# Side-chain choices in a nanobody against a MarR family regulator

The starting design is a nanobody (VHH) modelled against a mostly helical surface of its target, a MarR family transcriptional regulator.

Target sequence: MNGDAPTSLAVRLRQAEAAIRGRLLPVLVEHGLSMEHWRIVAVVDDHPGIGMSSVAAAAVVPAATLTRHMDKLVELGLVVRHVDPADRRRVVVALSPRGRDLAALLRAEERLAAHPAALEVTGADTHLQVTG

Starting nanobody: QVQLQESGGGLVQAGGSLRLSCAASGSTSNIKVMGWYRQAPGKLRELVAAISIDGTTYYADSVKGRFTISRDNAKNTVYLQMNSLKAEDTAVYYCNAYSRRGRIRSWYWGQGTQVTVSS

Co-folded model of the target and the binder:
Amino acid sequence: MNGDAPTSLAVRLRQAEAAIRGRLLPVLVEHGLSMEHWRIVAVVDDHPGIGMSSVAAAAVVPAATLTRHMDKLVELGLVVRHVDPADRRRVVVALSPRGRDLAALLRAEERLAAHPAALEVTGADTHLQVTG
Amino acid sequence: QVQLQESGGGLVQAGGSLRLSCAASGSTSNIKVMGWYRQAPGKLRELVAAISIDGTTYYADSVKGRFTISRDNAKNTVYLQMNSLKAEDTAVYYCNAYSRRGRIRSWYWGQGTQVTVSS
């Protein structure tokens, strides 16, 4: 519709978020995860060894809920926690091998979702069905 | 591959209830999640509810406590019970199936069924 005129950044960000949610939520539901869990996993993937105190702001999740979310990610075997050898009062986190595999999957799907044309019609027929 | 057939849409007064059904047919053995999206005129499509084959559910905040998703795995059919309907629930509702075989992922969509909530 507006391929010739630039769409405002505010509109593009809303559209991108909707596209990401539409594509990723079924994948996340399969794994028992939320979008908040995904944001945490992505931040930890980008910053292995990040301190727990930094994760909430970086992942844009409420600090009050971070521990609960992280506990679930550890329970699911996606994140490991350990004490920082350089500062025994500091807890740091990294992805497990299974967590890294899941992150790679979700990043690939996120990249596809960030290109709205890939969600509208990606070689599919004229029905509202998307095939693999 | 996978075909999705929705039913149960229609016109209902505010406060009323509707039950949507979506039957999946074809190559259904790799379906992992089924669910319902909706889109109202002038709004972005949103995931309303989803359910995995092991029973894990998702609900959008706007429908929690009012909508219930359930699945009959033997029939590859999902149901959306919509109670306490509001005018804001008026939309085309699309069934969706997410299928995964190894690294291959597919999203299948129904044709959509109109739900109209009158005041």
């Amino acid at each position: 519709m507006n391929g010739d005129a630039p769409t405002s950044l505010a509109v593009r960000l809303r559209q991108a978020e909707a596209a990401i949610r539409g594509r990723l939520l079924p994948v996340l539901v399969e794994h028992g995860l939320s979008m908040e869990h995904w944001r945490i996993v992505a931040v930890v993937d980008d910053h292995p060894g990040i301190g727990m105190s930094s994760v909430a702001a970086a992942a844009v999740v409420p600090a009050a809920t971070l521990t609960r979310h992280m506990d679930k990610l550890v329970e699911l075997g996606l994140v490991v926690r350990h004490v920082d050898p350089a500062d025994r009062r500091r807890v740091v986190v990294a992805l497990s091998p299974r967590g890294r595999d899941l992150a790679a999957l979700l990043r690939a799907e996120e990249r596809l979702a960030a290109h709205p044309a890939a969600l509208e019609v990606t070689g599919a027929d004229t029905h509202l069905q998307v095939t693999g | 591959q996978v075909q999705l057939q929705e039913s149960g849409g229609g016109l209902v007064q505010a406060g009323g209830s509707l039950r949507l059904s979506c039957a999946a047919s074809g190559s259904t053995s790799n379906i992992k999640v089924m669910g319902w999206y909706r889109q109202a005129p002038g709004k972005l499509r949103e995931l309303v509810a989803a359910i995995s084959i092991d029973g894990t559910t998702y609900y959008a905040d706007s429908v929690k406590g009012r909508f219930t998703i359930s699945r009959d795995n033997a029939k590859n059919t999902v149901y959306l019970q919509m109670n306490s309907l509001k005018a804001e629930d008026t939309a085309v509702y699309y069934c969706n199936a997410y299928s995964r075989r190894g690294r291959i992922r597919s999203w299948y969509w129904g044709q959509g069924t109109q739900v109209t909530v009158s005041s």

Residues are numbered sequentially along each chain, without an antibody scheme. The nanobody lies along the target helix that includes R14 through E30, touching it with framework residues Y37, L44 and L47 and all three CDR loops. CDR3 also reaches target L105 and E109.

All structures and effects here come from computation, and none has been measured in an experiment. Each variant is built from and compared with the reference, the best design so far.

## 1. Positions 32, 58 and 100

What follows from K to G at position 32, Y to T at 58 and R to I at 100? Binder K32 touches target E30, R100 forms a salt bridge with it, and Y58 hydrogen-bonds to target R21 while resting against L25 and V29.

Predicted affinity falls sharply, and no reliable pose emerges. Losing positive charge near E30 may contribute, but the three substitutions cannot be separated.

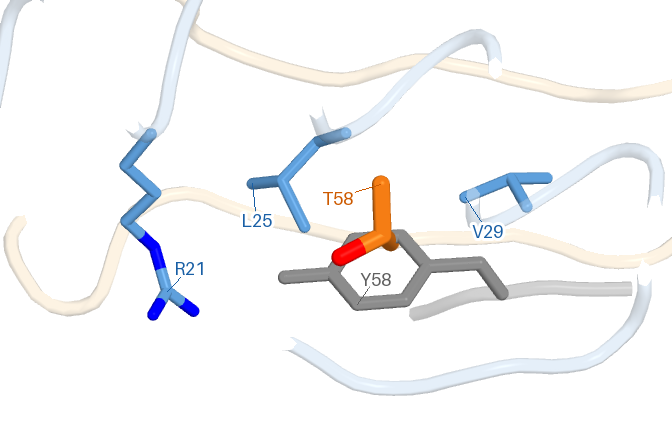
Y to T at position 58 beside target R21, L25 and V29, with the old side chain gray, the new one orange and target residues blue. Throughout, dashed lines are the polar contacts of just the one model drawn; only those that persist from model to model count as bonds in the text.

## 2. Position 52

Binder S52, in CDR2, only grazes target V29. What does S to T at position 52 do?

Predicted affinity holds about level, so serine stays. Threonine settles against V29 and the pose shifts, but the extra methyl group apparently adds little.

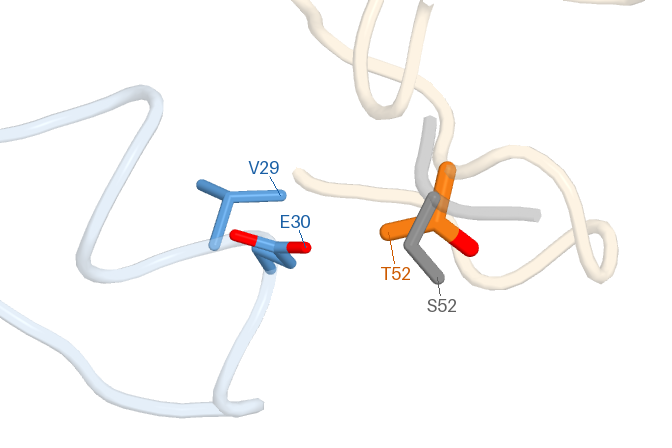
S to T at position 52, near target V29 and E30.

## 3. Positions 58, 105 and 108

Binder Y58 meets target R21, L25 and V29, R105 touches target L105, and Y108 has no lasting contact. How do Y to E at position 58, R to Y at 105 and Y to D at 108 fare?

There is a steep fall in predicted affinity, and the binder cannot be placed with confidence. Each substitution makes its charge more negative, though the cause remains unclear.

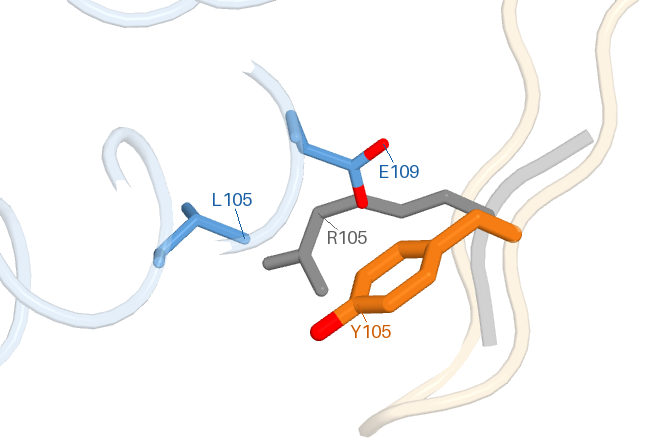
R to Y at position 105, overlaid on the reference pose with target L105 and E109.

## 4. Positions 52, 98 and 106

What about S to T at position 52, Y to H at 98 and S to D at 106? Binder S52 brushes target V29, Y98 in CDR3 lies against target P26, V27 and E30, and binder S106 has no stable partner.

Predicted affinity falls a long way, leaving the pose uncertain. Since T52 alone is tolerated, H98, D106 or both are the likelier cause.

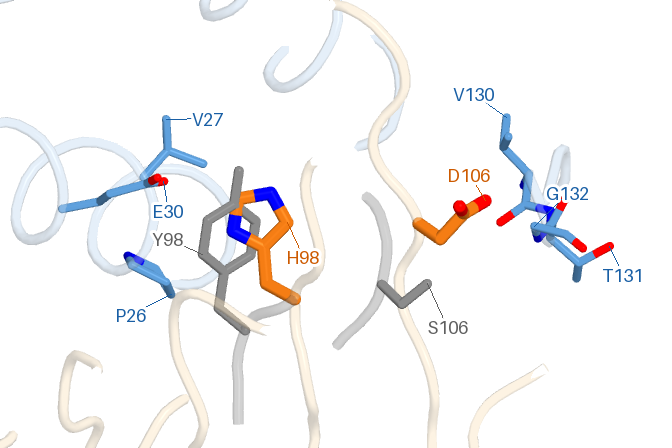
Y to H at position 98 and S to D at 106, with target P26, V27, E30 and V130 to G132.

## 5. Position 98

Binder Y98 covers target P26, V27 and E30. What happens when Y to F at position 98 removes its hydroxyl?

The fall in predicted affinity is large, with no dependable pose. The hydroxyl seems to matter, but the contacts do not explain why: Y98 makes no hydrogen bond to the target in the reference.

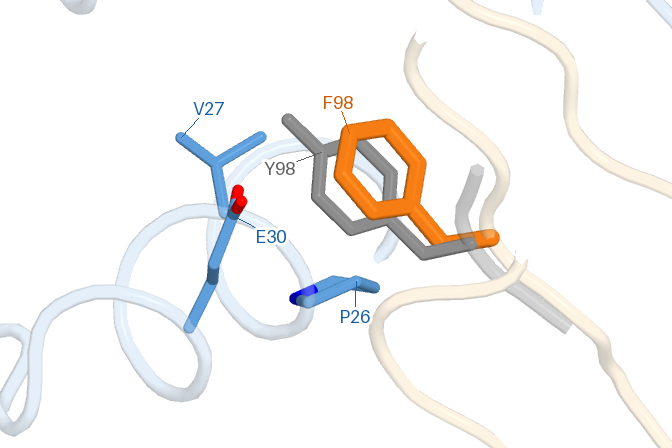
Y to F at position 98, beside target P26, V27 and E30.

## 6. Positions 32, 58 and 107

Binder K32 touches target E30, and Y58 meets target R21, L25 and V29. Binder W107 lies against target R23 and E109 and hydrogen-bonds to the R23 backbone. What comes of K to H at position 32, Y to L at 58 and W to D at 107?

Predicted affinity falls heavily, and no convincing pose is found. An aspartate near E109 could be repelled, although this variant does not isolate it.

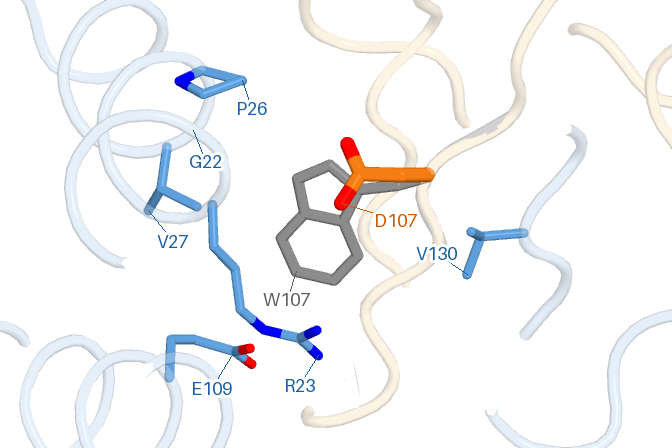
W to D at position 107, overlaid on the reference pose near target R23, P26 and E109.

## 7. Positions 58, 98 and 100

How does the design respond to Y to T at position 58, Y to G at 98 and R to G at 100? Together the original side chains contact target R21, L25, P26, V27, V29 and E30.

Predicted affinity falls. None of the new residues keeps a steady contact, probably because they are too small. The pose shifts, drawing binder K32 and V33 away from target E30 and bringing binder L44 against target E17 and R21.

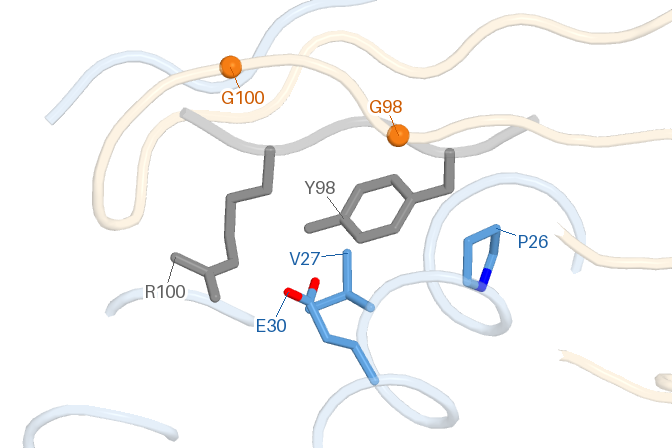
Y to G at position 98 and R to G at 100, with target P26, V27 and E30.

## 8. Position 58

Binder Y58, in CDR2, hydrogen-bonds to target R21 and leans on L25 and V29. What is the effect of Y to R at position 58?

Predicted affinity is essentially unchanged, and tyrosine is retained. In a shifted pose, arginine touches target V29 and hydrogen-bonds to the L33 backbone, while binder Y98 leaves target E30. The new bond may offset the lost contacts.

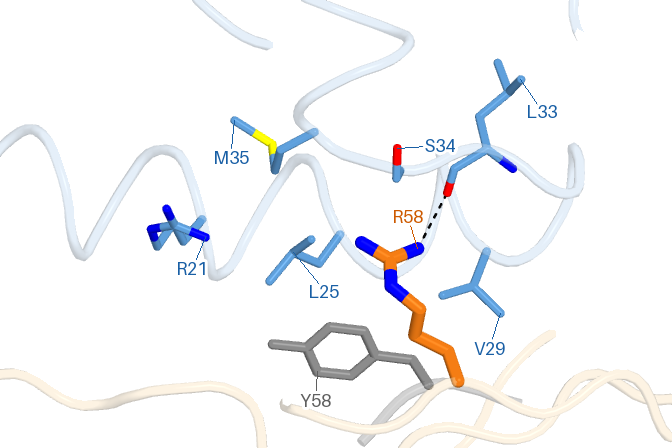
Y to R at position 58, among target R21, L25, V29 and L33.

## 9. Position 100

Binder R100, in CDR3, rests on target E30 and forms a salt bridge with it. Where does R to W at position 100 lead?

Predicted affinity falls far below the reference, and the pose is unresolved. A neutral indole cannot replace the charge pair, and its bulk may also fit poorly.

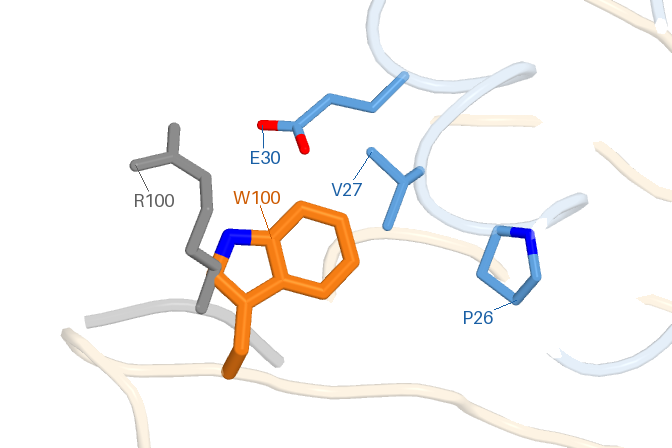
R to W at position 100, near target P26, V27 and E30.

## 10. Position 56

What does T to I at position 56 change? This CDR2 threonine only skims target V29 and G32.

Predicted affinity rises, and the variant becomes the reference. Isoleucine sits against G32, in the loop beyond the helix, where a larger nonpolar side chain plausibly covers the exposed glycine better. The pose shifts, and binder W107 loses its hydrogen bond to target R23.

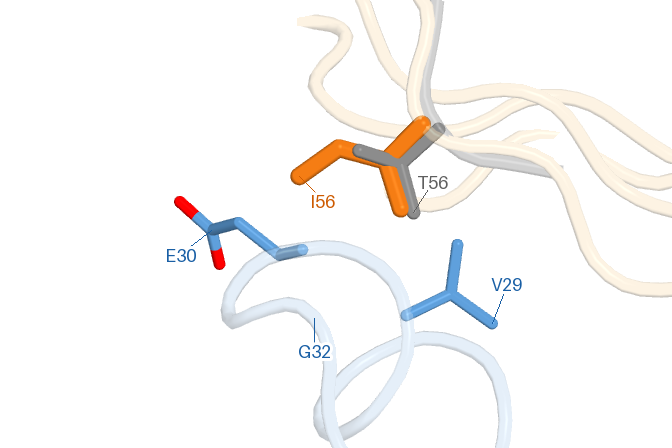
T to I at position 56, with target V29, E30 and G32.

## 11. Position 107

Binder W107, in CDR3, now touches target R23, E109 and L128, with a backbone-to-backbone hydrogen bond to L128. How does W to F at position 107 compare?

The result is a rise in predicted affinity, so F107 joins I56 in the reference. Phenylalanine lies on target P26 and E109 and keeps the backbone bond, while binder R105 gains contact with target V130. The compact, nonpolar ring may sit better between the helices.

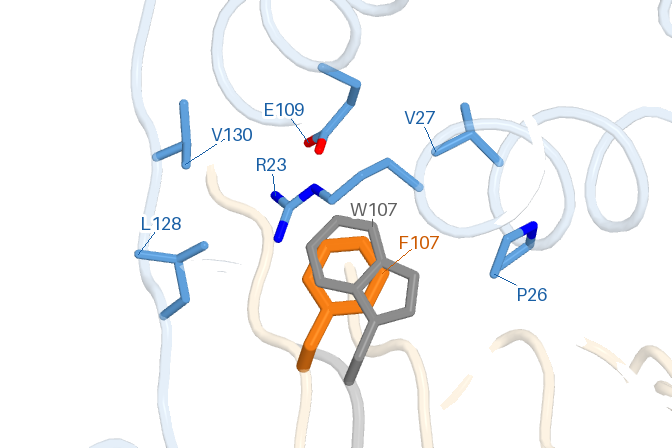
W to F at position 107, among target R23, P26, E109 and L128.

## 12. Positions 52, 53 and 105

Binder S52 grazes target V29, and its neighbour I53 has no lasting contact. Binder R105 touches target L105, forms a salt bridge with E109 and pairs backbones with V130. What results from S to N at position 52, I to T at 53 and R to P at 105?

Predicted affinity rises, and all three substitutions carry forward. N52 rests on target V29 and hydrogen-bonds to the V29 and E30 backbone, T53 makes no steady contact, and P105 keeps only target L105. Binder I104 and Y108 release target Q129 and H127. An amide may suit the exposed backbone at the helix end, but no single substitution can be credited.

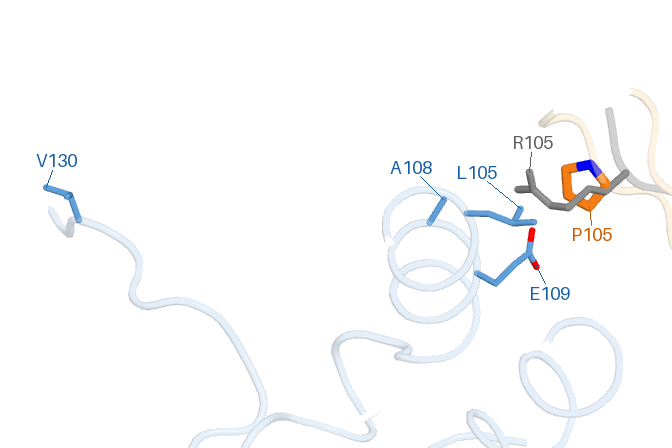
R to P at position 105, beside target L105, A108, E109 and V130.

## 13. Position 32

Binder K32, in CDR1, lies against target E30. Does K to R at position 32 make a difference?

Predicted affinity stays much the same, and lysine remains. Arginine adds a salt bridge to E30, binder Y98 gains a hydrogen bond to it, and binder R103 and W109 touch target D101 and L128. With R100 already paired to E30, further partners may offer little.

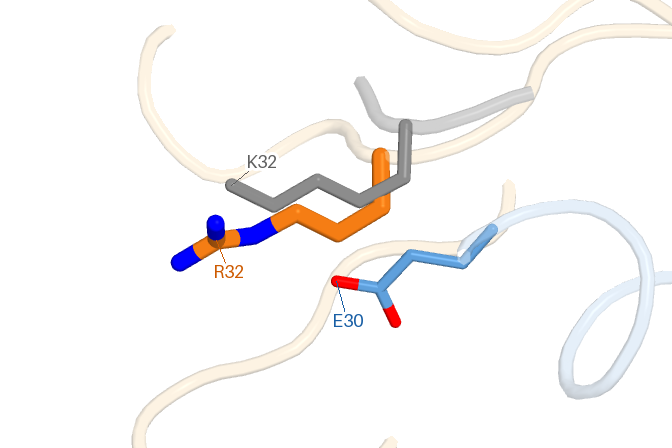
K to R at position 32, next to target E30.

## 14. Position 100

What happens with R to N at position 100, where the binder's arginine forms a salt bridge with target E30?

Predicted affinity falls. Asparagine scarcely reaches target E30 and L105, which suggests, like the other replacements here, that length and positive charge are useful.

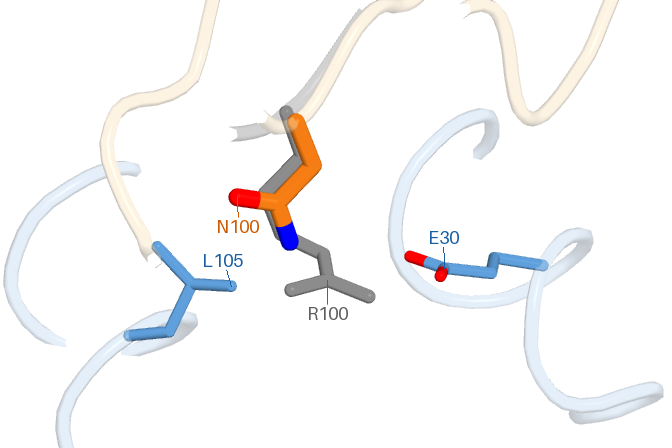
R to N at position 100 near target E30 and L105, with the reference overlaid on the variant's pose.

## 15. Position 33

Binder V33, in CDR1, nestles among target P26, V29 and E30. How does V to T at position 33 fare?

Predicted affinity hardly moves, so valine stays. Threonine still touches P26 and V29 and hydrogen-bonds to the P26 and E30 backbone. It resembles valine in shape, and those bonds may just repay the cost of burying a hydroxyl.

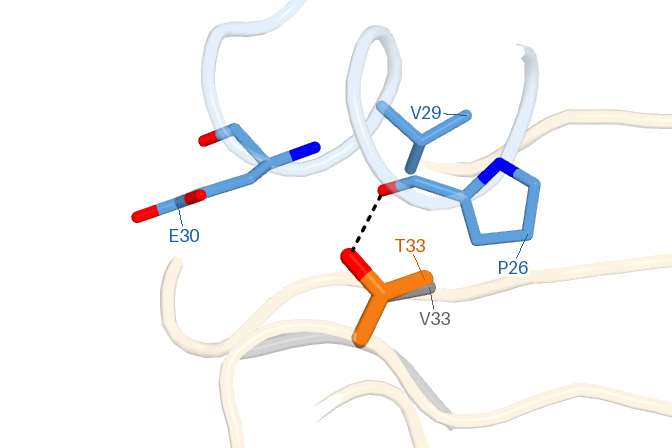
V to T at position 33 near target P26, V29 and E30, with the reference overlaid on the variant's pose.

## 16. Position 107

Binder F107 lies on target P26 and E109. What does adding a hydroxyl through F to Y at position 107 do?

Predicted affinity falls steeply. Tyrosine hydrogen-bonds to target E109 and touches R23 and P26, but binder V33 loses its hold on P26. Accommodating the hydroxyl may disturb nearby packing at a cost the new bond cannot cover.

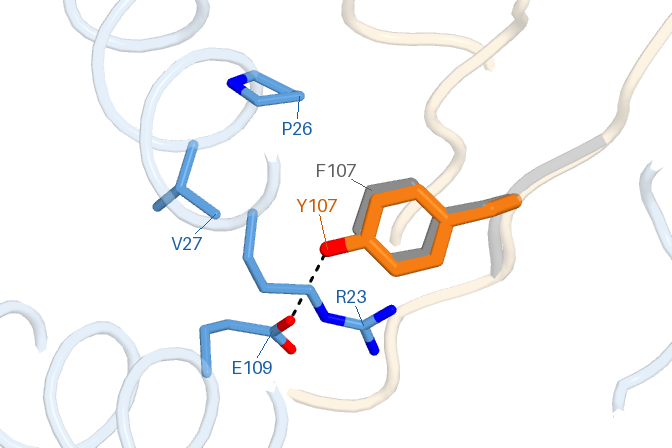
F to Y at position 107 near target R23, P26, V27 and E109, with the reference overlaid on the variant's pose.

## 17. Position 33

What is the effect of V to I at position 33, where the binder's valine contacts target P26, V29 and E30?

A large fall in predicted affinity follows, with no trustworthy pose. Since valine and threonine both fit, isoleucine's extra carbon probably crowds the site.

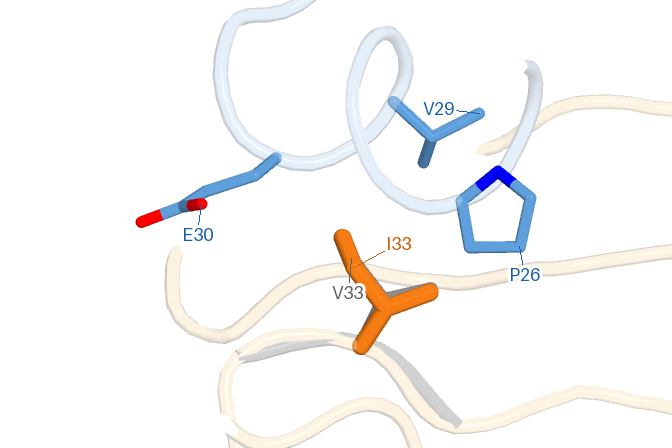
V to I at position 33, overlaid on the reference pose with target P26, V29 and E30.

## What the target wants

The best design is variant 12, which carries N52, T53, I56, P105 and F107. Its predicted affinity is far above that of the start, and its interface is modelled with confidence.

Final nanobody: QVQLQESGGGLVQAGGSLRLSCAASGSTSNIKVMGWYRQAPGKLRELVAAINTDGITYYADSVKGRFTISRDNAKNTVYLQMNSLKAEDTAVYYCNAYSRRGRIPSFYWGQGTQVTVSS

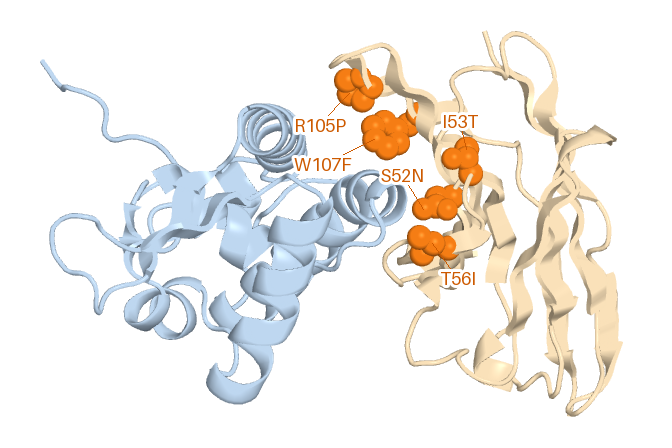
The final complex, with the target pale blue, the binder pale orange and side chains that differ from the start as orange spheres.

The predictions favor a binder that covers the target helix from R21 to E30. Around target P26 and E30, they prefer a valine-sized residue at binder position 33, tyrosine at 98, arginine at 100 and phenylalanine at 107. Framework Y37 and L47 sit on target G22 and L25, though neither is varied here.

Toward the helix end, they favor isoleucine at binder position 56 and accept tyrosine or arginine at 58. Asparagine at 52 bonds to the target backbone, but is supported only together with T53 and P105. Lysine and arginine serve about equally at 32.

The predictions argue against enlarging binder residue 33, removing the charge at 100, taking the hydroxyl from 98 or adding one at 107. An extra hydrogen bond or salt bridge does not by itself raise predicted affinity on this surface, where the fit of the side chain appears to count at least as much.